Mutating a Minibinder Against a HEPN Domain-Containing Protein

The target was a HEPN domain-containing protein from Methanobacteriaceae.

Target sequence: MDEVTALFNKAKNKLKNSKVLYEHGGYGDSVTLSYYAMFLSAKTLLIKRKCKFGKTHQNLIKEFSRVYVHEDTFDYNIYKYLASTQYLREEVDYNPIDRIDERIAKQKINQAEKFIKESEKFI

Starting minibinder: NKASNMSQEEKAKRFAEIVLENRGKSDEEIKAIIKEELGLSPEETMSLALAVIKFVNENRSYSFKEAFAIKMVAYEMLDDANDALAKQ

Predicted structure:
């Protein structure tokens, strides 16, 4: 299994596990896993095109936006799910996990599903 | 098998100890130690990983960095369990 296929499968597993955590009331952890599902999908697409990107999550997401949104046809509104979820993940890291409720966790699962579906167009 | 007499909570606590004691080793090395010491099937791995996440979230004595390190290993073991179950 090549690196692109393996990494994209890992992104899909993060989504599957975000749903498992959601079903068990782990809403903060569910959002974390939804974020990683989207982040690893974006990373997979950059690796597929042999793009170079910085080591930070912010630099990777910026390069993804340049290559796939500004210079190609990746849906801008779906891209924003990754960017907004990165911001929310940072708040969970600084704030008690109980600030993330069921509604937010379900919303982020739905967004991660759309992000993976959009990413599949470019695999 | 030392794990045969352990409760799920005792296994979750031991999981956390293994992660913190083996910082600096690769994720694959840490996962192997956990599987060997705790004797886990894919289903048991899923159940324990969820128990570990809950245990760490409820235990205020872990620093943020410690809690995050433990949960990252638990997330990876959930992935491994999903991969193993998908092949059945």
């Amino acid at each position: 299994m090549d690196e692109v296929t393996a990494l994209f499968n890992k992104a899909k597993n993060k989504l599957k596990n975000s749903k498992v955590l959601y079903e068990h009331g782990g809403y903060g952890d569910s959002v974390t896993l939804s974020y990683y599902a989207m982040f690893l999908s974006a990373k997979t697409l950059l690796i597929k095109r042999k793009c170079k990107f910085g080591k930070t999550h912010q630099n990777l997401i910026k390069e993804f936006s340049r290559v796939y949104v500004h210079e190609d046809t990746f849906d801008y509104n779906i891209y924003k799910y990754l960017a907004s979820t990165q911001y929310l993940r940072e708040e969970v890291d600084y704030n008690p996990i109980d600030r993330i409720d069921e509604r937010i966790a379900k919303q982020k699962i739905n967004q991660a599903e759309k992000f993976i579906k959009e990413s599949e167009k470019f695999i | 098998n030392k794990a045969s007499n352990m409760s799920q909570e005792e296994k979750a606590k031991r999981f956390a100890e293994i992660v913190l004691e083996n910082r600096g080793k690769s994720d694959e090395e840490i996962k192997a130690i956990i599987k060997e010491e705790l004797g886990l099937s894919p289903e048991e791995t899923m159940s324990l990983a969820l128990a570990v996440i809950k245990f760490v979230n409820e235990n205020r004595s872990y620093s943020f960095k410690e809690a995050f390190a433990i949960k990252m290993v638990a997330y990876e073991m959930l992935d491994d369990a999903n991969d193993a179950l998908a092949k059945q």

All structures and effects on binding described here were predicted by computer, not measured in a laboratory.

The first design, Leu78Phe+Asp79Asn, altered the binder's fourth helix. Leu78 had rested against target Asn17, while Asp79 had touched target Asn13, hydrogen-bonded to Asn17 and formed a salt bridge with Lys14. The variant was predicted to be a severely compromised binder. No reliable complex emerged, and either the bulky ring or the lost charge could have been responsible. The starting sequence remained the parent.

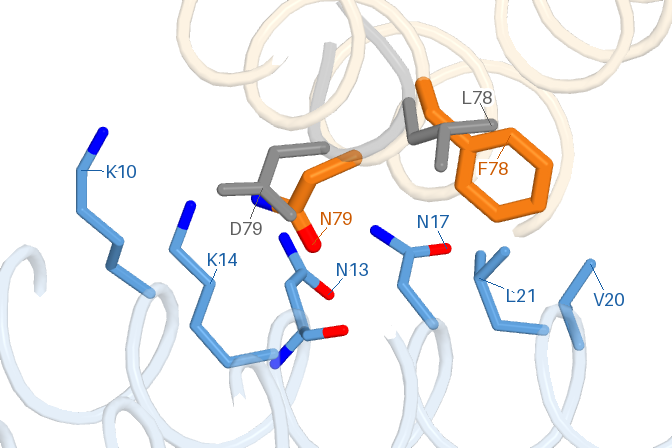
Leu78Phe+Asp79Asn overlaid on the parent's pose near target Asn13, Lys14 and Asn17, with old side chains gray, new ones orange and target residues blue. Throughout, dashed lines are the polar contacts of just the one model drawn; only those that persist from model to model count as bonds in the text.

Asn57Ile+Glu76Arg replaced a third-helix hydrogen bond partner of target Asp29 and a fourth-helix salt bridge partner of target Lys10 and Lys14. The pair appeared to hurt predicted binding greatly. Its placement was uncertain, plausibly because isoleucine's side chain cannot hydrogen-bond and arginine would repel the lysines.

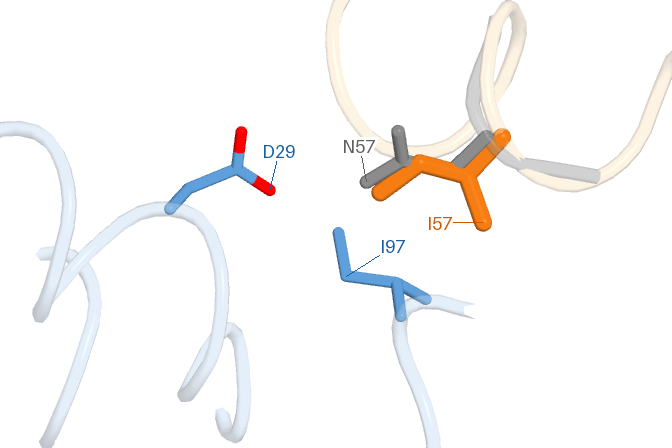
Asn57Ile overlaid on the parent's pose near target Asp29 and Ile97.

Asn57Met changed only the residue bonded to target Asp29. It strongly destabilized the modelled complex. The binder found no dependable position, suggesting that a nonpolar side chain could not replace the amide beside this carboxylate.

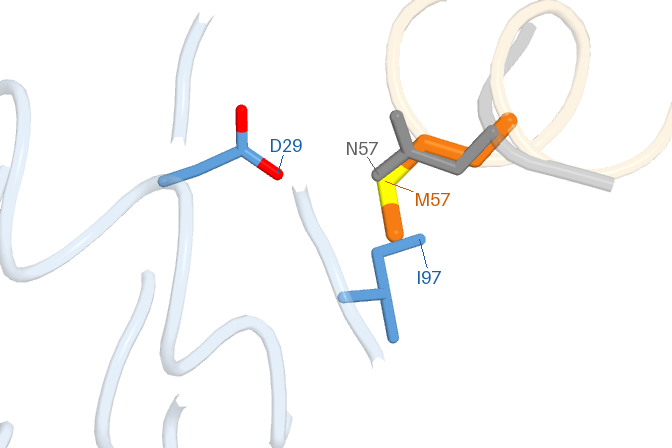
Asn57Met near target Asp29 and Ile97.

In Leu50Pro+Lys71Arg, the third-helix leucine had packed against target Val20 and Leu21, and the fourth-helix lysine had paired with target Asp29. This variant behaved as a far poorer binder in the prediction, with no trustworthy pose. Proline may have distorted the helix, although arginine, which preserved the charge, was not tested separately.

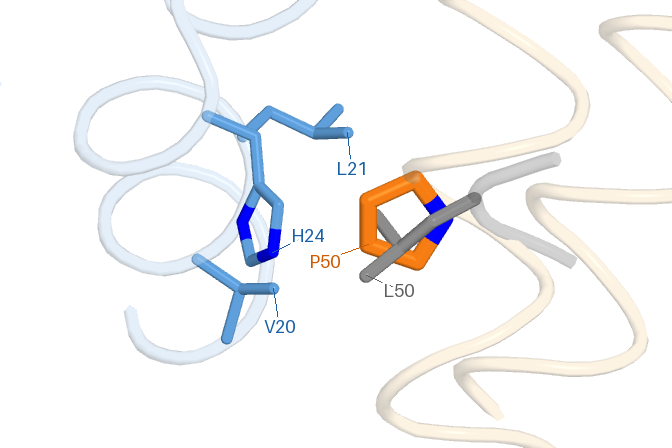
Leu50Pro near target Val20, Leu21 and His24.

Leu50Lys+Glu76Lys put positive charges where the binder had met target Val20 and Leu21 and target Lys10 and Lys14, respectively. Predicted binding suffered badly, and the complex could not be modelled with confidence. One new lysine would have faced a hydrophobic patch and the other like charges, both probably unfavorable.

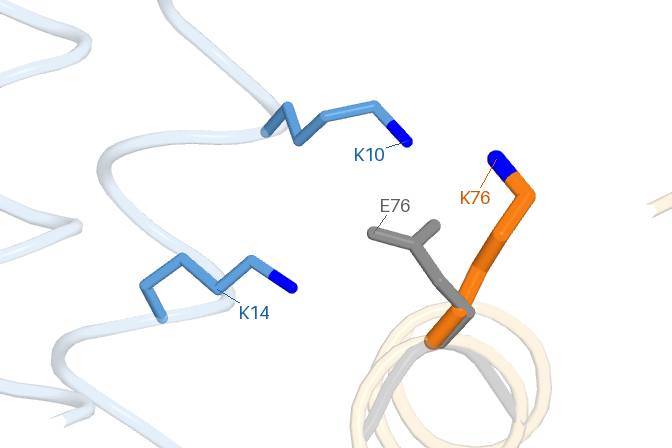
Glu76Lys overlaid on the parent's pose near target Lys10 and Lys14.

Leu78Pro replaced the leucine lying against target Asn17. The computed outcome was a greatly destabilized complex, with no clear binding arrangement. Proline lacks a backbone amide hydrogen and probably disturbed the helix that carried most of the interface.

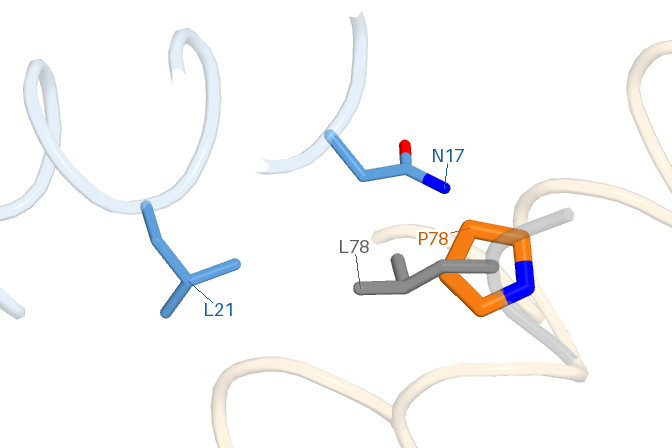
Leu78Pro overlaid on the parent's pose near target Asn17 and Leu21.

Asn57His+Glu76Asn again changed the partners of target Asp29 and of target Lys10 and Lys14. The variant was modelled as a weaker binder. His57 kept a hydrogen bond to Asp29, but Asn76 offered only a hydrogen bond to Lys14 in place of the salt bridges, and binder Tyr75 lost contact with target Thr32. The missing charge was a likely, though unisolated, cause.

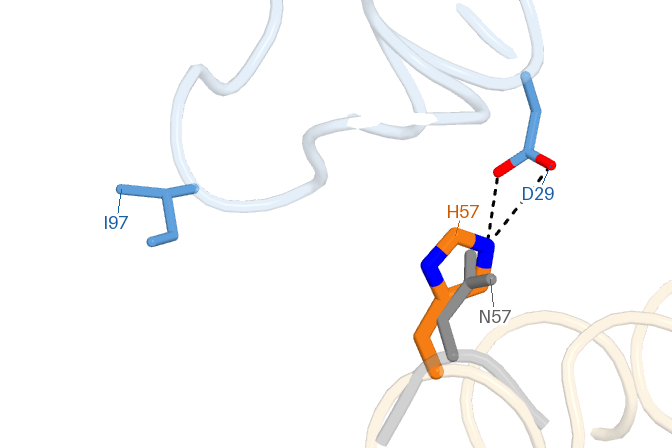
Asn57His near target Asp29 and Ile97.

Lys71Gly removed the side chain that formed a salt bridge with target Asp29. It seemed to hurt predicted binding severely. No convincing pose remained, perhaps because glycine both abandoned the charge pair and loosened the helix.

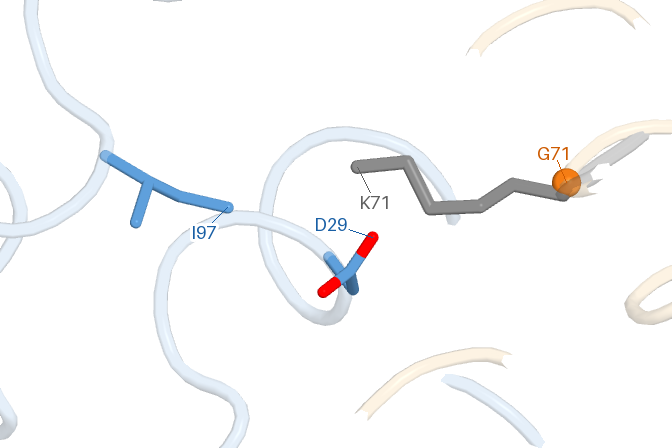
Lys71Gly overlaid on the parent's pose near target Asp29 and Ile97.

Asn57Glu exchanged the amide bonded to target Asp29 for an acid. The modelled complex was strongly destabilized and its geometry uncertain. Glutamate probably repelled Asp29 and, like methionine, had no hydrogen bond to donate. After these designs the parent was still the starting sequence.

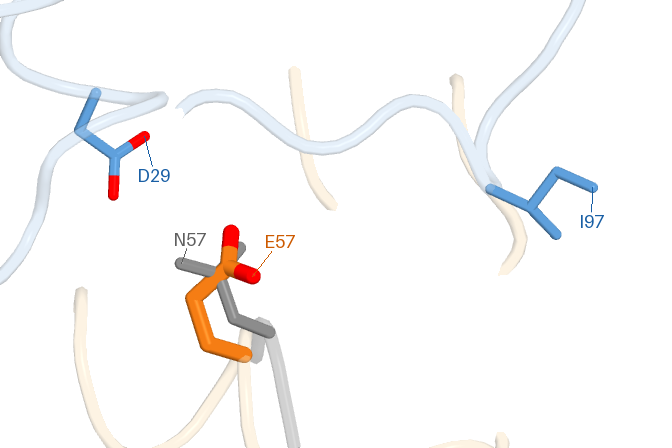
Asn57Glu near target Asp29 and Ile97.

Asn82Gln lengthened a fourth-helix residue that had touched target Lys16 and hydrogen-bonded to Asn17. The variant was predicted to be a much improved binder and became the parent. Gln82 kept both interactions and also packed against target Asn13 and Asn17. Nearby, hydrogen bonds involving backbone atoms appeared between binder Leu78 and target Asn17 and between binder Asp79 and target Asn13, while binder Asp83 bonded to target Asn9. The extra methylene apparently let the helix settle better against these asparagines.

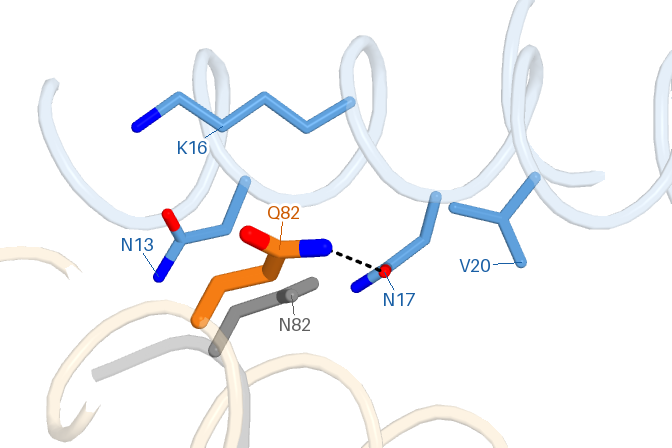
Asn82Gln near target Asn13, Lys16, Asn17 and Val20.

Leu50Ala+Leu78Tyr shrank the leucine on target Val20 and Leu21 and enlarged the one on target Asn17. Predicted binding fell far below that of the new parent. The binder adopted a different pose in which neither residue held a lasting contact. Lost packing at 50, crowding at 78, or both may have displaced it.

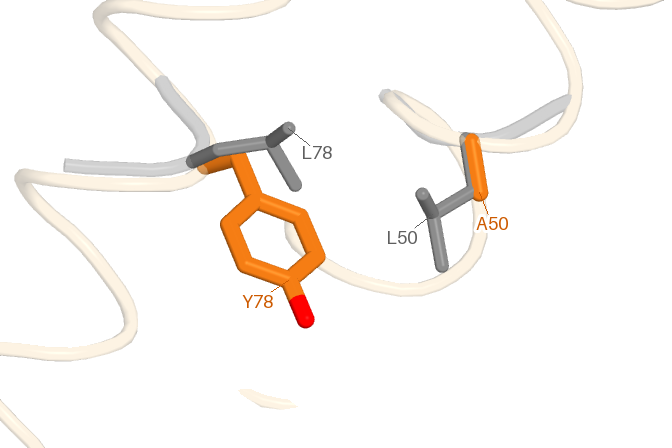
Leu50Ala+Leu78Tyr, with the parent superimposed on the variant.

Leu78Ala shortened only the leucine beside target Asn17. It greatly destabilized the computed complex. The pose again shifted, and Ala78 made no persistent contact, implying that a methyl group was too small to seat the helix here.

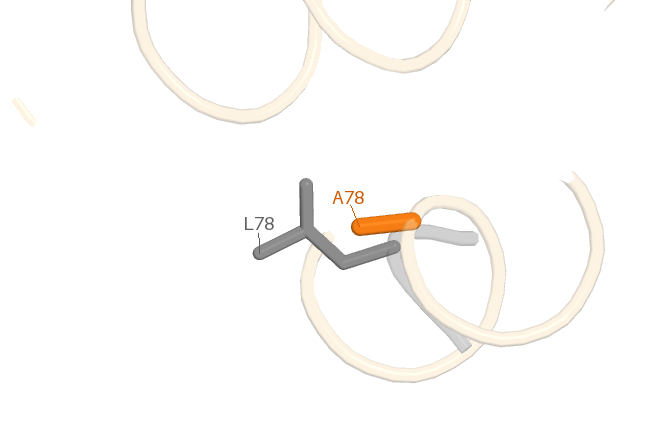
Leu78Ala, with the parent superimposed on the variant.

Met72Glu+Leu78Met changed fourth-helix residues that had lain against target Tyr36 and Asn17, respectively. The variant behaved as an improved binder in the model, and both mutations were carried forward. Glu72 retained the packing on Tyr36 and added a hydrogen bond to it. Met78 maintained the Asn17 interactions and also reached target Val20 and Leu21. Its flexible, unbranched chain may have fitted where rings or shorter side chains could not, but the gain could not be assigned to either mutation alone.

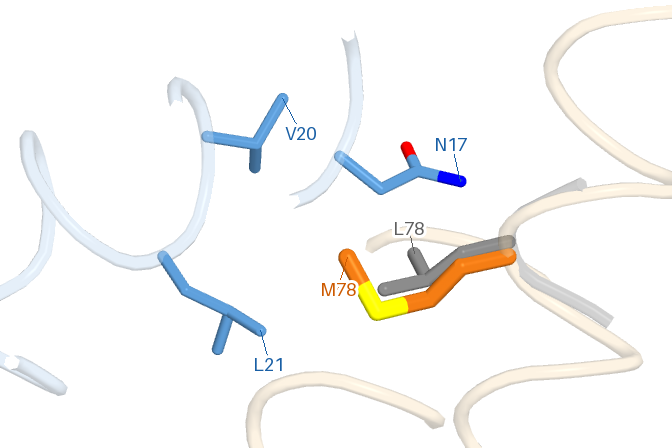
Leu78Met near target Asn17, Val20 and Leu21.

Leu50Thr+Glu72Val replaced the leucine that now covered target Val20, Leu21 and His24, and the glutamate bonded to target Tyr36. The pair seemed to hurt predicted binding and was not kept. Thr50 touched only Leu21, and Val72 had no consistent partner. Both side chains were probably too short to preserve the parent's contacts.

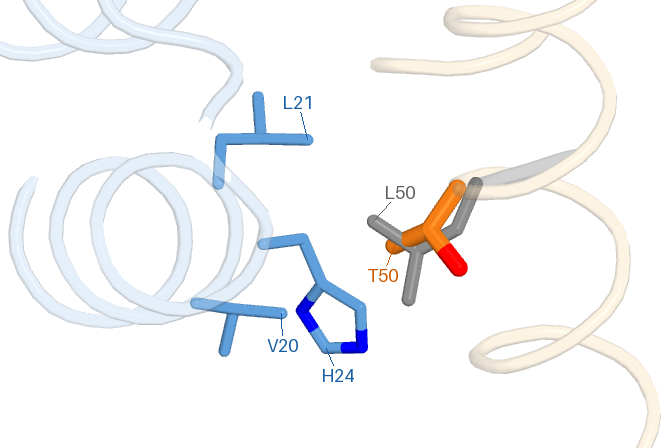
Leu50Thr near target Val20, Leu21 and His24.

Leu50Val+Ile53Val trimmed that same leucine and a third-helix isoleucine packed against target Leu21 and Asp29. The predicted stability of the complex was essentially unchanged, and the parent was retained. Val50 touched only target His24, but Val53 kept both partners and binder Tyr75 gained contact with target Leu21. That addition may have offset the loss, so full coverage by residue 50 did not appear essential.

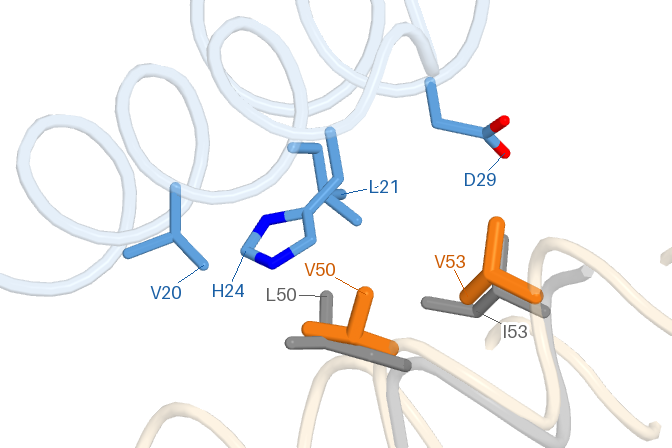
Leu50Val+Ile53Val near target Val20, Leu21, His24 and Asp29.

Ile53Val+Gln82Asn shortened the isoleucine on target Leu21 and Asp29 and the glutamine on target Lys16 and Asn17. The variant was predicted to be a compromised binder and was set aside. Val53 held its contacts, Tyr75 again reached target Leu21, and Asn82 still bonded to Asn17. However, the hydrogen bonds that had arrived with Gln82, made by binder residues 78, 79 and 83, disappeared. Since Val53 had been tolerated in the preceding design, the reversion at 82 was the likelier cause.

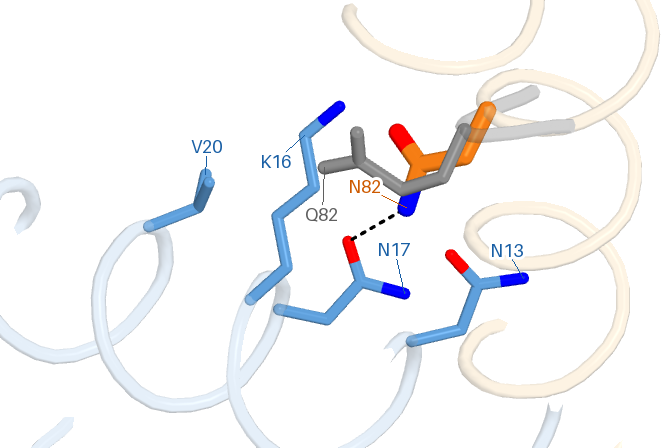
Gln82Asn near target Asn13, Lys16, Asn17 and Val20.

The best design overall was Met72Glu+Leu78Met+Asn82Gln. It was predicted to bind far better than the starting minibinder, with a confidently modelled interface.

Final sequence: NKASNMSQEEKAKRFAEIVLENRGKSDEEIKAIIKEELGLSPEETMSLALAVIKFVNENRSYSFKEAFAIKEVAYEMMDDAQDALAKQ

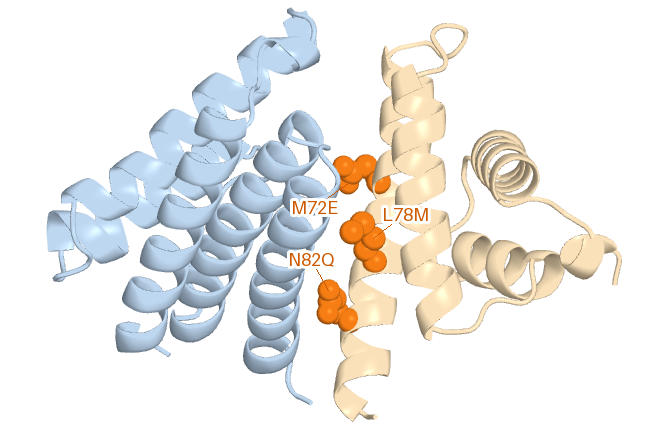
The final complex, with the target pale blue, the binder pale orange and side chains that differ from the start shown as orange spheres.

The predictions favored a binder whose fourth helix lay along target Asn9, Asn13 and Asn17, engaging them through Asp79, Asp83 and glutamine rather than asparagine at 82. Acidic side chains at 76 and 79 suited target Lys10 and Lys14. Target Asp29 was best met by hydrogen bond donors and a positive charge, supplied by Asn57, Tyr75 and Lys71. Target Val20 and Leu21 called for aliphatic side chains: methionine or leucine at 78, with leucine at 50 and isoleucine at 53, where a pair of valines was also tolerated. Glu72 complemented target Tyr36, while Phe64 rested against target Asp93 but was never varied.

The predictions disfavored nonpolar or acidic residues at 57, glycine at 71, and alanine or proline at 78. On the weaker evidence of paired mutations, they also argued against aromatic rings at 78, neutralizing 76 or 79, a positive charge at 76, valine at 72, and proline, alanine or polar residues at 50.